# Fitting a nanobody to a YbaB/EbfC protein

The target is a nucleoid-associated protein of the YbaB/EbfC family from Mycobacteriales.

Target sequence: MLAEVDEQREQLRAAAQELNSATVEVTSTDRLVRVVVNARGMLTDLHIDPLALRRHRADQLATLIRNLVERADGELTSRRNQLVTAIVQDQGPHLRDLD

The binder is a 126-residue nanobody that starts as: EVQLVESGGGLVQPGGSLRLSCAASGRITSDDSMAWYRQAPGKGRELVAGIYGMGSTNYADSVKGRFTISRDNAKNTLYLQMNSLRPEDTAVYYCVALIPLPPGARPPTIRIQDYWGQGTLVTVSS

Predicted complex (target, then binder):
């Protein structure tokens, strides 16, 4: 019983730490634009293939990049929110399921 | 690879309802995140609702309580139920799928390829 609680606590702590150090890389459908967003929502890398500059006006490309960043941030935020919800609902140290 | 086809758009009066569908084909599973975006005339695309790989949902404040995102995994179809429609909901609505890629060489990185449909027009007018 206590050993199981300690193991679940360690697994939750490791998952939280992994998410806090994670980045999310999102690539556009045509694979010409790629963004990397960190756990704080900061854009840490941006790659634009030269062909994207031929296919898009500047305003279209700006909108595409913004949408990629929003999707990257949303994915990480959702994963973090699910983990926080599991902690609160499981009364903190007695987590049973992190899915 | 992944194809997304939206349907269900049209002209509706204020206060009315519409249900948008997005048929997904190709490599997509029930664990993949999907979302609805919209683009009103003269504005950028904005997130309307998302359903993420762990089952949670997210809504823009402007649609909370009126719109419901859901999906039918047996049919690979994403839905957006839109109730109490207002003129400001007029937009082209896009379906988006976020497909995980194999991990890159730089852990810890979650790699995602997005896919967009062509959109379906919703007009809310008297």
């Amino acid at each position: 019983m206590l050993a199981e609680v300690d193991e679940q606590r360690e697994q939750l702590r490791a998952a939280a730490q992994e998410l806090n150090s994670a980045t999310v890389e999102v690539t556009s459908t045509d694979r010409l634009v790629r963004v990397v967003v960190n756990a704080r929502g900061m854009l840490t890398d941006l790659h634009i293939d030269p062909l994207a500059l031929r296919r898009h006006r500047a305003d279209q490309l700006a909108t595409l990049i913004r949408n990629l960043v929003e999707r990257a941030d949303g994915e990480l935020t959702s994963r973090r929110n699910q983990l926080v919800t599991a902690i609160v609902q499981d009364q903190g140290p007695h987590l049973r399921d992190l899915d | 690879e992944v194809q997304l086809v939206e349907s269900g758009g049209g002209l509706v009066q204020p206060g009315g309802s519409l249900r948008l569908s997005c048929a997904a084909s190709g490599r997509i599973t029930s664990d993949d995140s999907m979302a609805w975006y919209r683009q009103a005339p003269g504005k950028g695309r904005e997130l309307v609702a998302g359903i993420y790989g762990m089952g949670s949902t997210n809504y823009a404040d402007s649609v909370k309580g009126r719109f419901t995102i859901s999906r039918d995994n047996a049919k690979n179809t994403l839905y957006l139920q839109m109730n109490s429609l207002r003129p400001e909901d007029t937009a082209v609505y896009y379906c988006v799928a976020l497909i995980p890629l194999p991990p890159g060489a730089r852990p810890p990185t979650i790699r995602i390829q997005d896919y967009w449909g062509q959109g379906t027009l919703v007009t809310v007018s008297s």

The site combines a target strand, T23 to T27, the loop after it, and a helical surface carrying R71, E75 and Q82. Numbering is sequential along each chain and follows no antibody scheme. Every structure and binding effect here is computed, not measured. Each variant is compared with the working design, the best one so far.

## CDR2 and the flanks of CDR3

Binder Y52, in CDR2, rests against target G74, E75 and S78, while P108, in CDR3, grazes target S21, A22 and T23. Do you expect Y52T + P108N to hold the target more firmly?

Yes, predicted binding is firmer, and this becomes the working design. T52 keeps only the S78 contact. N108 hydrogen-bonds to S21, touches A22 and pairs backbones with T23, while binder R106 gains target V36 and D45. Replacing proline frees a backbone NH, which may favor strand pairing, though either substitution could be responsible.

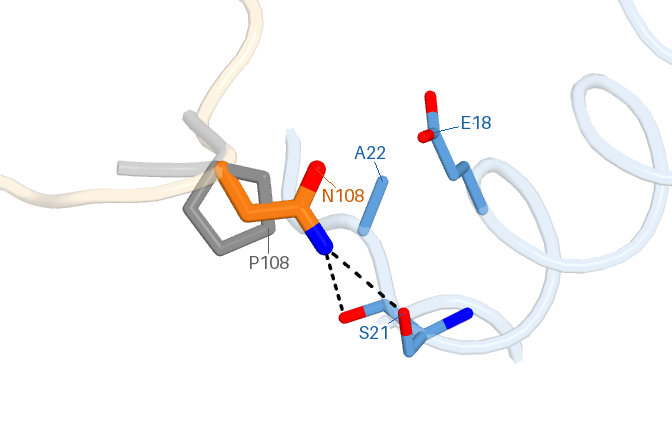
P108N near target E18, S21 and A22, with the old side chain gray, the new one orange and target residues blue. Dashes in these pictures mark polar contacts in a single prediction; some don't hold up in repeat predictions, and the text doesn't count them.

Binder N108 now engages target S21 to T23, and Y115, further along CDR3, brushes target T29 and R31. Is N108T + Y115G better, worse or a tie?

It is predicted to be far worse, with no reliable placement on the target. Glycine may loosen the base of CDR3, or branched threonine may fit poorly, but the pair cannot tell us which.

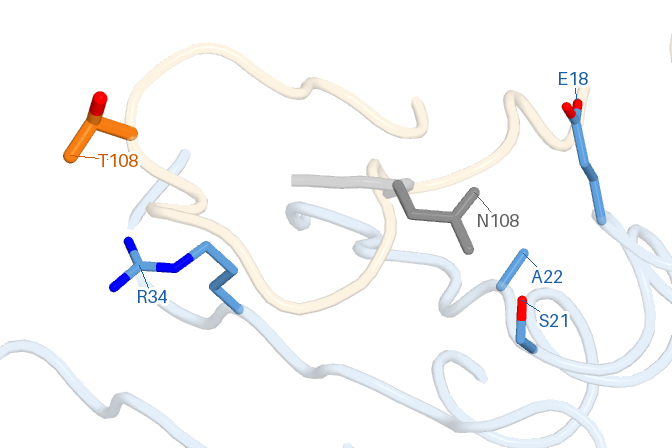
N108T laid onto the earlier pose, near target E18, S21, A22 and R34.

Binder T52 touches target S78. D114, in CDR3, bonds through its backbone to target T27 and T29, touches S28 and L68, and forms a salt bridge with R71. Does T52G + D114E reduce affinity?

No, predicted affinity seems to increase, and both substitutions carry forward. G52 makes no lasting contact. E114 keeps the salt bridge but loses L68 and the backbone pairing with T29, while binder Q113 and Y115 gain contacts with target R31. Glutamate's longer reach may let the loop settle differently, although its effect is not separated from glycine's.

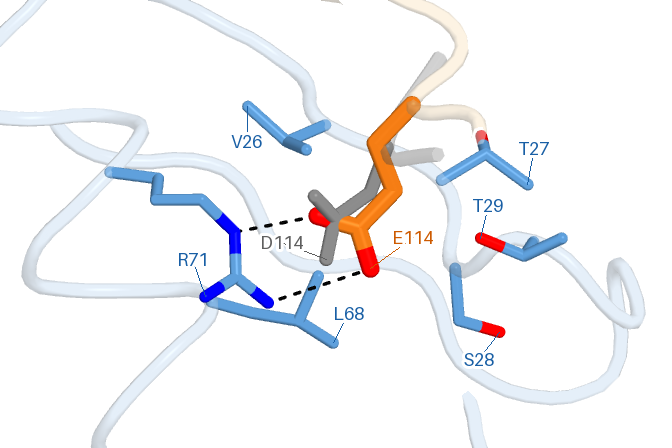
D114E among target V26, T27, S28, T29, L68 and R71.

## Along the target strand

Binder T109 hydrogen-bonds to target T23. Does T109I make a better, worse or equivalent binder?

The prediction is a worse binder, so threonine stays. I109 only skims target T23 and E25, and binder R106 loses its contacts. Isoleucine is branched like threonine but lacks the hydroxyl, suggesting that the hydrogen bond matters.

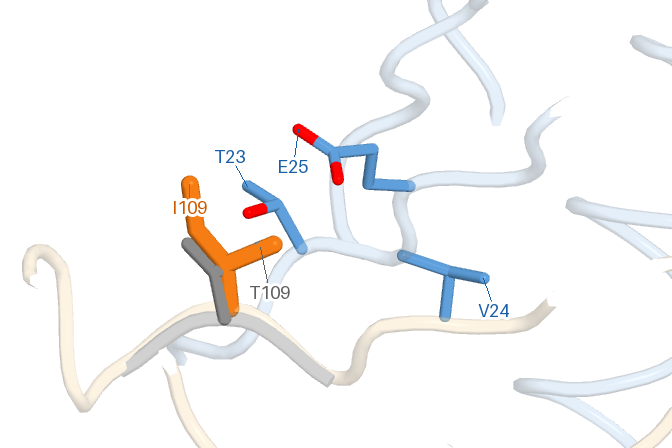
T109I beside target T23, V24 and E25.

Binder L98, early in CDR3, lightly touches target R71 and E75. N108 hydrogen-bonds to target E18, S21 and T23 and touches A22. Would L98K + N108H tighten the hold?

No, modelled binding is about as firm, and the working design stands. K98 forms a salt bridge with E75, but binder S33 loses its bond to that residue, and H108 keeps only the T23 backbone pairing. Gains and losses may cancel.

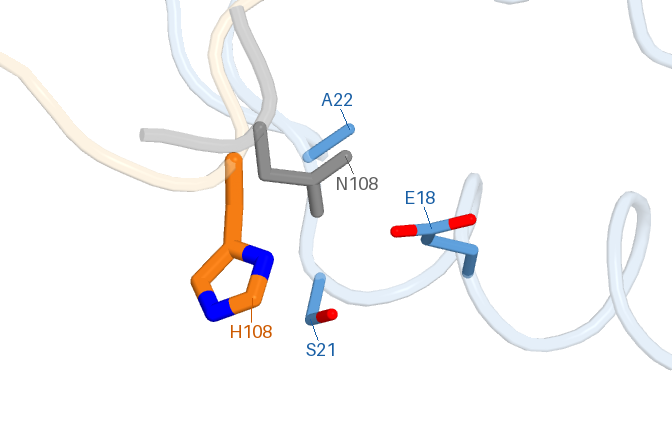
N108H near target E18, S21 and A22.

N108F alone puts an aromatic ring where the binder's asparagine bonds to target E18 and S21. Would you call it better, worse or a tie?

It is a predicted tie, and N108 stays. F108 retains only the backbone pairing with target T23, while binder Y37 gains contact with target R71. The asparagine side chain's bonds therefore appear dispensable.

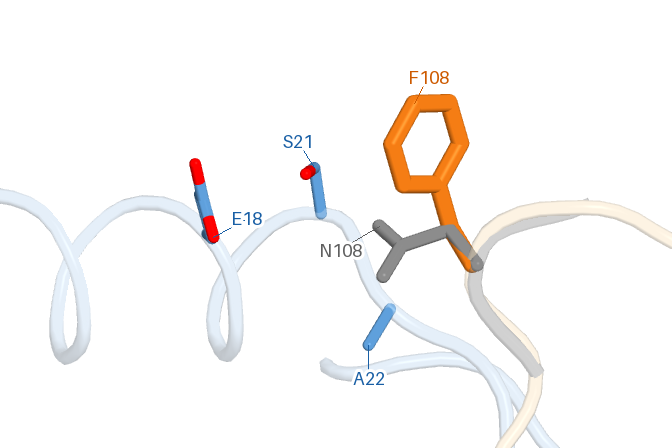
N108F beside target E18, S21 and A22.

Binder I112 pairs backbones with target E25 and T27 and leans on V26, while E114 pairs with T27 and bridges to R71. Does I112L + E114L reduce affinity?

Yes, predicted affinity seems to fall sharply, and no dependable complex emerges. Leucine at 114 cannot answer arginine's positive charge, a plausible cause that this pair alone does not establish.

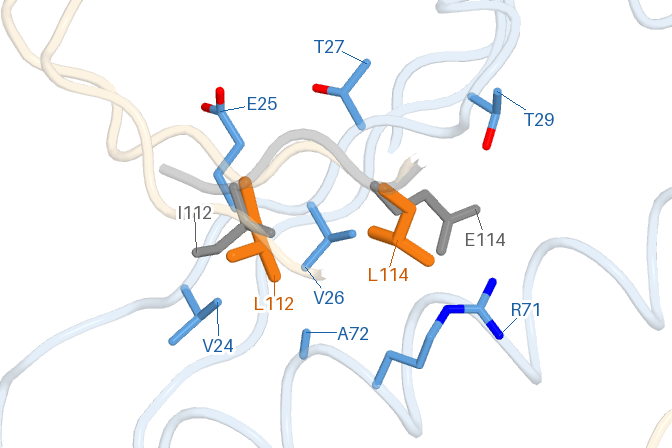
I112L + E114L laid onto the earlier pose, with target V24 to T27, T29, R71 and A72.

Binder N108 lies against target S21 and A22. Q113 hydrogen-bonds to the backbone of target T27 and S28 and touches R31. How does N108W + Q113S compare: better, worse or equivalent?

It is computed to be far worse, and its position on the target is uncertain. Serine may be too short to reach glutamine's partners, or tryptophan too bulky even where phenylalanine fits.

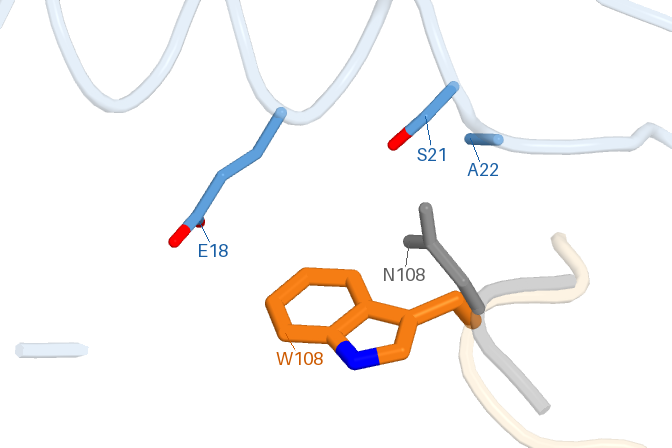
N108W near target E18, S21 and A22.

I112L alone moves the branch point of the binder side chain that leans on target V26. Do you think the target is held more firmly?

Yes, the predicted hold is firmer, and L112 joins the working design. It preserves the backbone pairing and V26 contact and also reaches target E75, so its shape probably fits better between strand and helix. This points to E114L as the likely liability in the earlier pair.

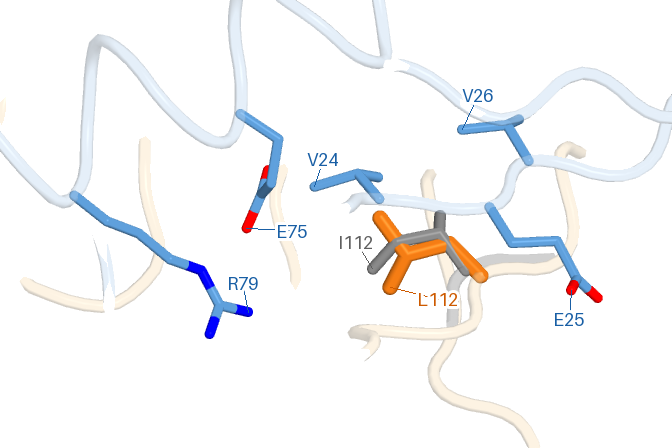
I112L among target V24, E25, V26, E75 and R79.

## Facing the target helix

Binder S33, in CDR1, hydrogen-bonds to target E75, and N108 bonds to target E18, S21 and T23. Is S33M + N108L better, worse or a tie?

The prediction is far worse. M33 lies against target G74 and E75 without the hydrogen bond, L108 touches E18 and keeps the T23 pairing, and binder R106 loses its contacts. Since position 108 tolerates phenylalanine, a larger, nonpolar residue at 33 is the likelier problem, though neither change is isolated.

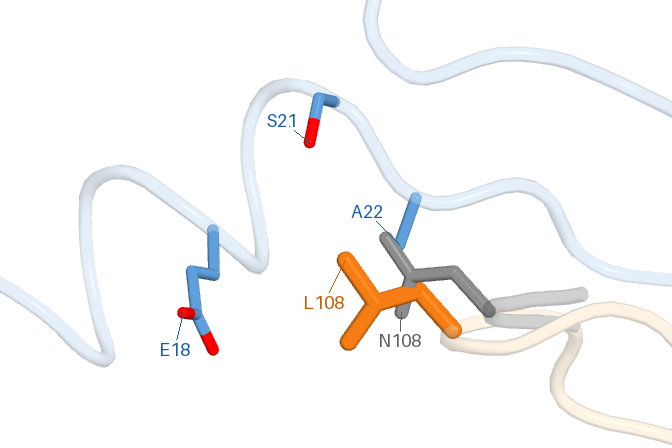
N108L beside target E18, S21 and A22.

Binder S33 still bonds to target E75 in the working design, while L101, in CDR3, grazes target T27. Does S33Y + L101I reduce affinity?

Yes, computed affinity seems to drop steeply. Y33 touches target G74 instead of bonding to E75, and I101 has no persistent contact. New contacts elsewhere do not compensate, again suggesting, without proving, that a small polar residue suits position 33.

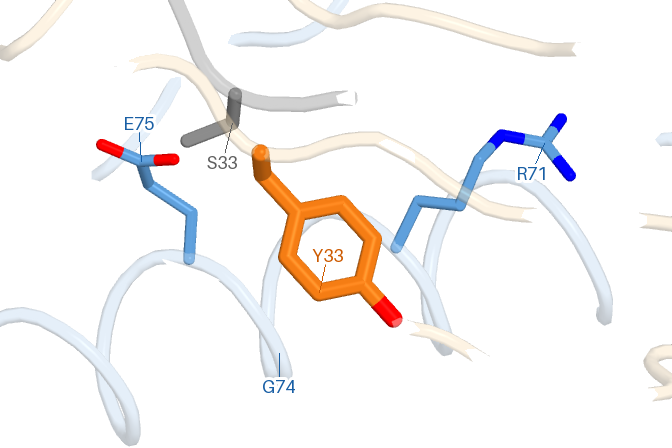
S33Y near target R71, G74 and E75.

Binder M54, in CDR2, rests on target Q82. Is the M54T binder better, worse or equivalent?

It is predicted to be equivalent, so methionine remains. T54 also touches Q82, implying that this contact does not need a long side chain.

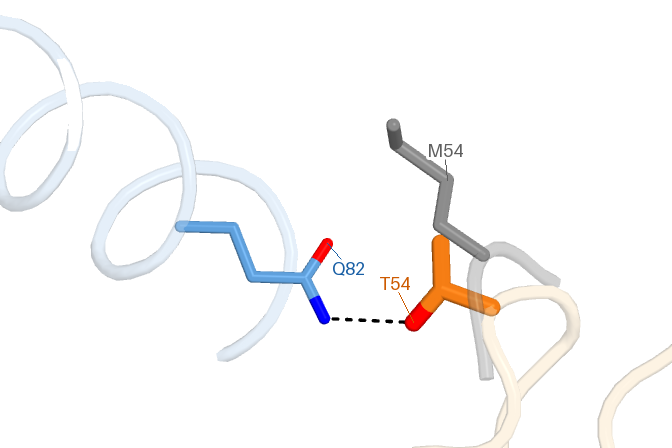
M54T beside target Q82.

## CDR3 across the strand and its neighbors

Binder Q113 hydrogen-bonds to target T27, S28 and R31, while N108 bonds to target E18, S21 and T23. Would N108G + Q113V bind more firmly?

No, predicted binding is less firm. G108 keeps only its backbone pairing, and V113 touches T27 and R31 without hydrogen bonds. Losing glutamine's amide may explain this, as may glycine's flexibility.

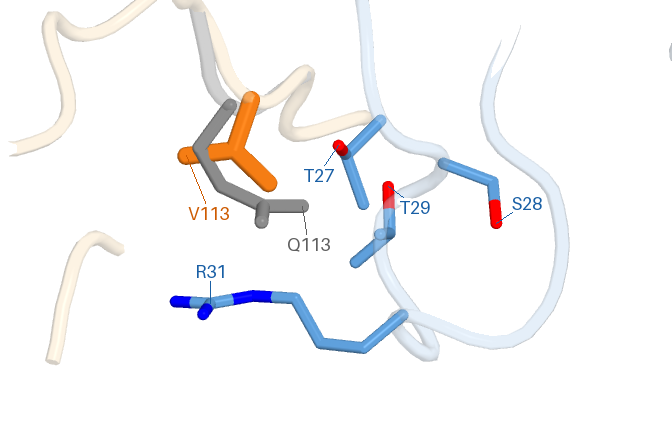
Q113V among target T27, S28, T29 and R31.

Binder L112 nestles against target V26 and E75, next to Q113 and its bonds to target T27, S28 and R31. Where does L112H + Q113Y land: better, worse or tied?

It is modelled as far worse. H112 keeps the backbone pairing but loses V26, and Y113 touches T27 and R31 without glutamine's bonds. Backbone pairing apparently needs support from suitable side chains.

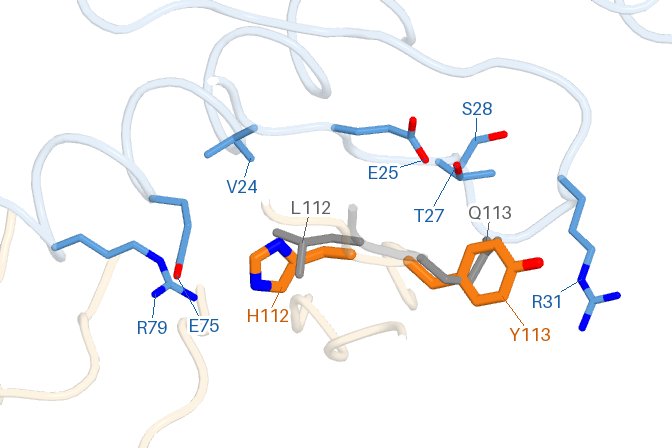
L112H + Q113Y with target V24, E25, T27, S28, R31, E75 and R79.

Binder I110 pairs backbones with target T23 and E25 and sits against V24 and R79, while L112 contacts target V26 and E75. Does I110N + L112I reduce affinity?

Yes, predicted affinity seems much lower, with no trustworthy bound arrangement. Earlier working designs dock with isoleucine at 112, so suspicion falls mainly on placing polar asparagine against nonpolar V24.

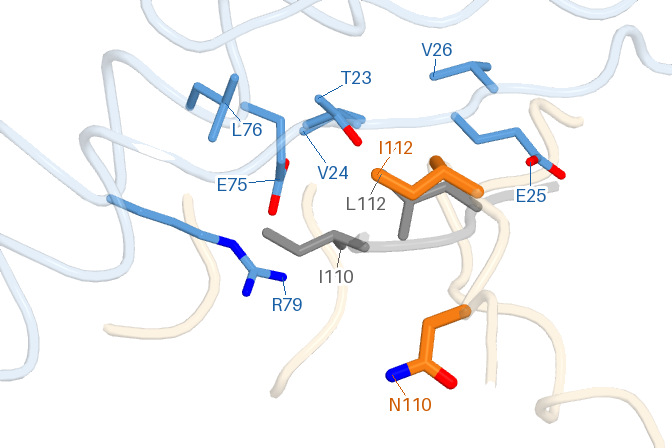
I110N + L112I laid onto the earlier pose, with target T23 to V26, E75, L76 and R79.

Binder R106 touches target V36 and forms a salt bridge with D45. Does the charge reversal R106E give a better, worse or equivalent binder?

The computed result is equivalent, and R106 stays. E106 has no stable target contact, while binder L47 picks up target E70. The salt bridge may contribute little, as is common for those exposed to water.

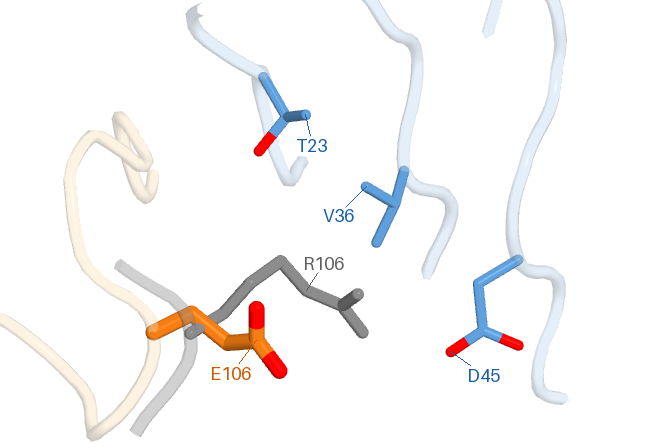
R106E near target T23, V36 and D45.

Binder L98 rests on target R71, and R111 lies along target E25 in a salt bridge. Do you expect a firmer hold from L98Q + R111M?

No, predicted binding is about as firm, and neither substitution is kept. Q98 still touches R71, and M111 touches E25 without the charge pairing. Side-chain contact may suffice here, though opposing effects could cancel.

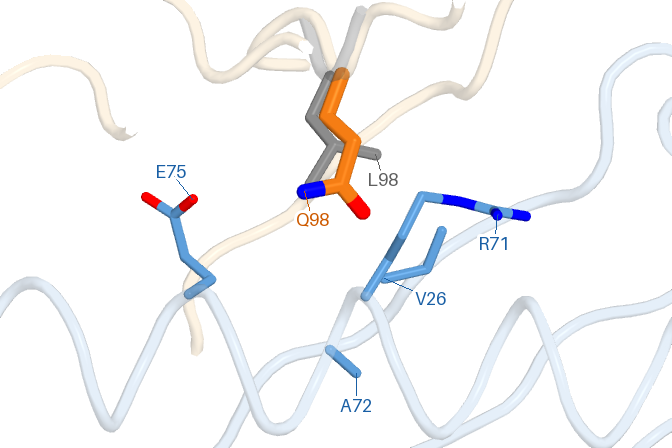
L98Q among target V26, R71, A72 and E75.

## The whole interface

The best design carries Y52G + P108N + I112L + D114E and is predicted to bind far better than the start, with a confidently modelled interface.

Final sequence: EVQLVESGGGLVQPGGSLRLSCAASGRITSDDSMAWYRQAPGKGRELVAGIGGMGSTNYADSVKGRFTISRDNAKNTLYLQMNSLRPEDTAVYYCVALIPLPPGARPNTIRLQEYWGQGTLVTVSS

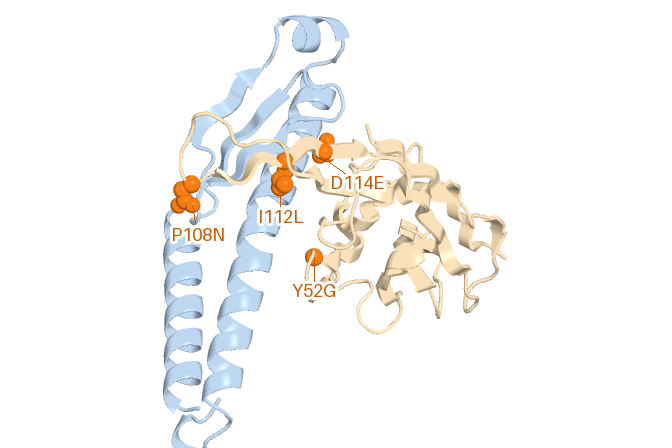
The final complex, with the target pale blue, the binder pale orange and side chains that differ from the start as orange spheres.

The predictions favor a CDR3 whose positions 108, 110, 112 and 114 pair backbones with target T23 to T27. Position 108 seems to need an available backbone NH more than a specific side chain. Nonpolar residues appear to suit 110 and 112, against target V24 and V26, with leucine preferred to isoleucine at 112. An acidic residue is favored at 114, facing target R71.

Around this core, the predictions favor threonine at binder 109 and, on evidence from paired substitutions only, glutamine at 113 and serine at 33. Binder positions 54, 98, 106 and 111 tolerate the replacements tried, so not every salt bridge needs preserving.

The predictions argue against removing the hydroxyl at 109 or the charge at 114. More tentatively, they disfavor proline at 108, polar residues at 110 or 112, loss of the amide at 113, bulk at 33 and glycine at 115.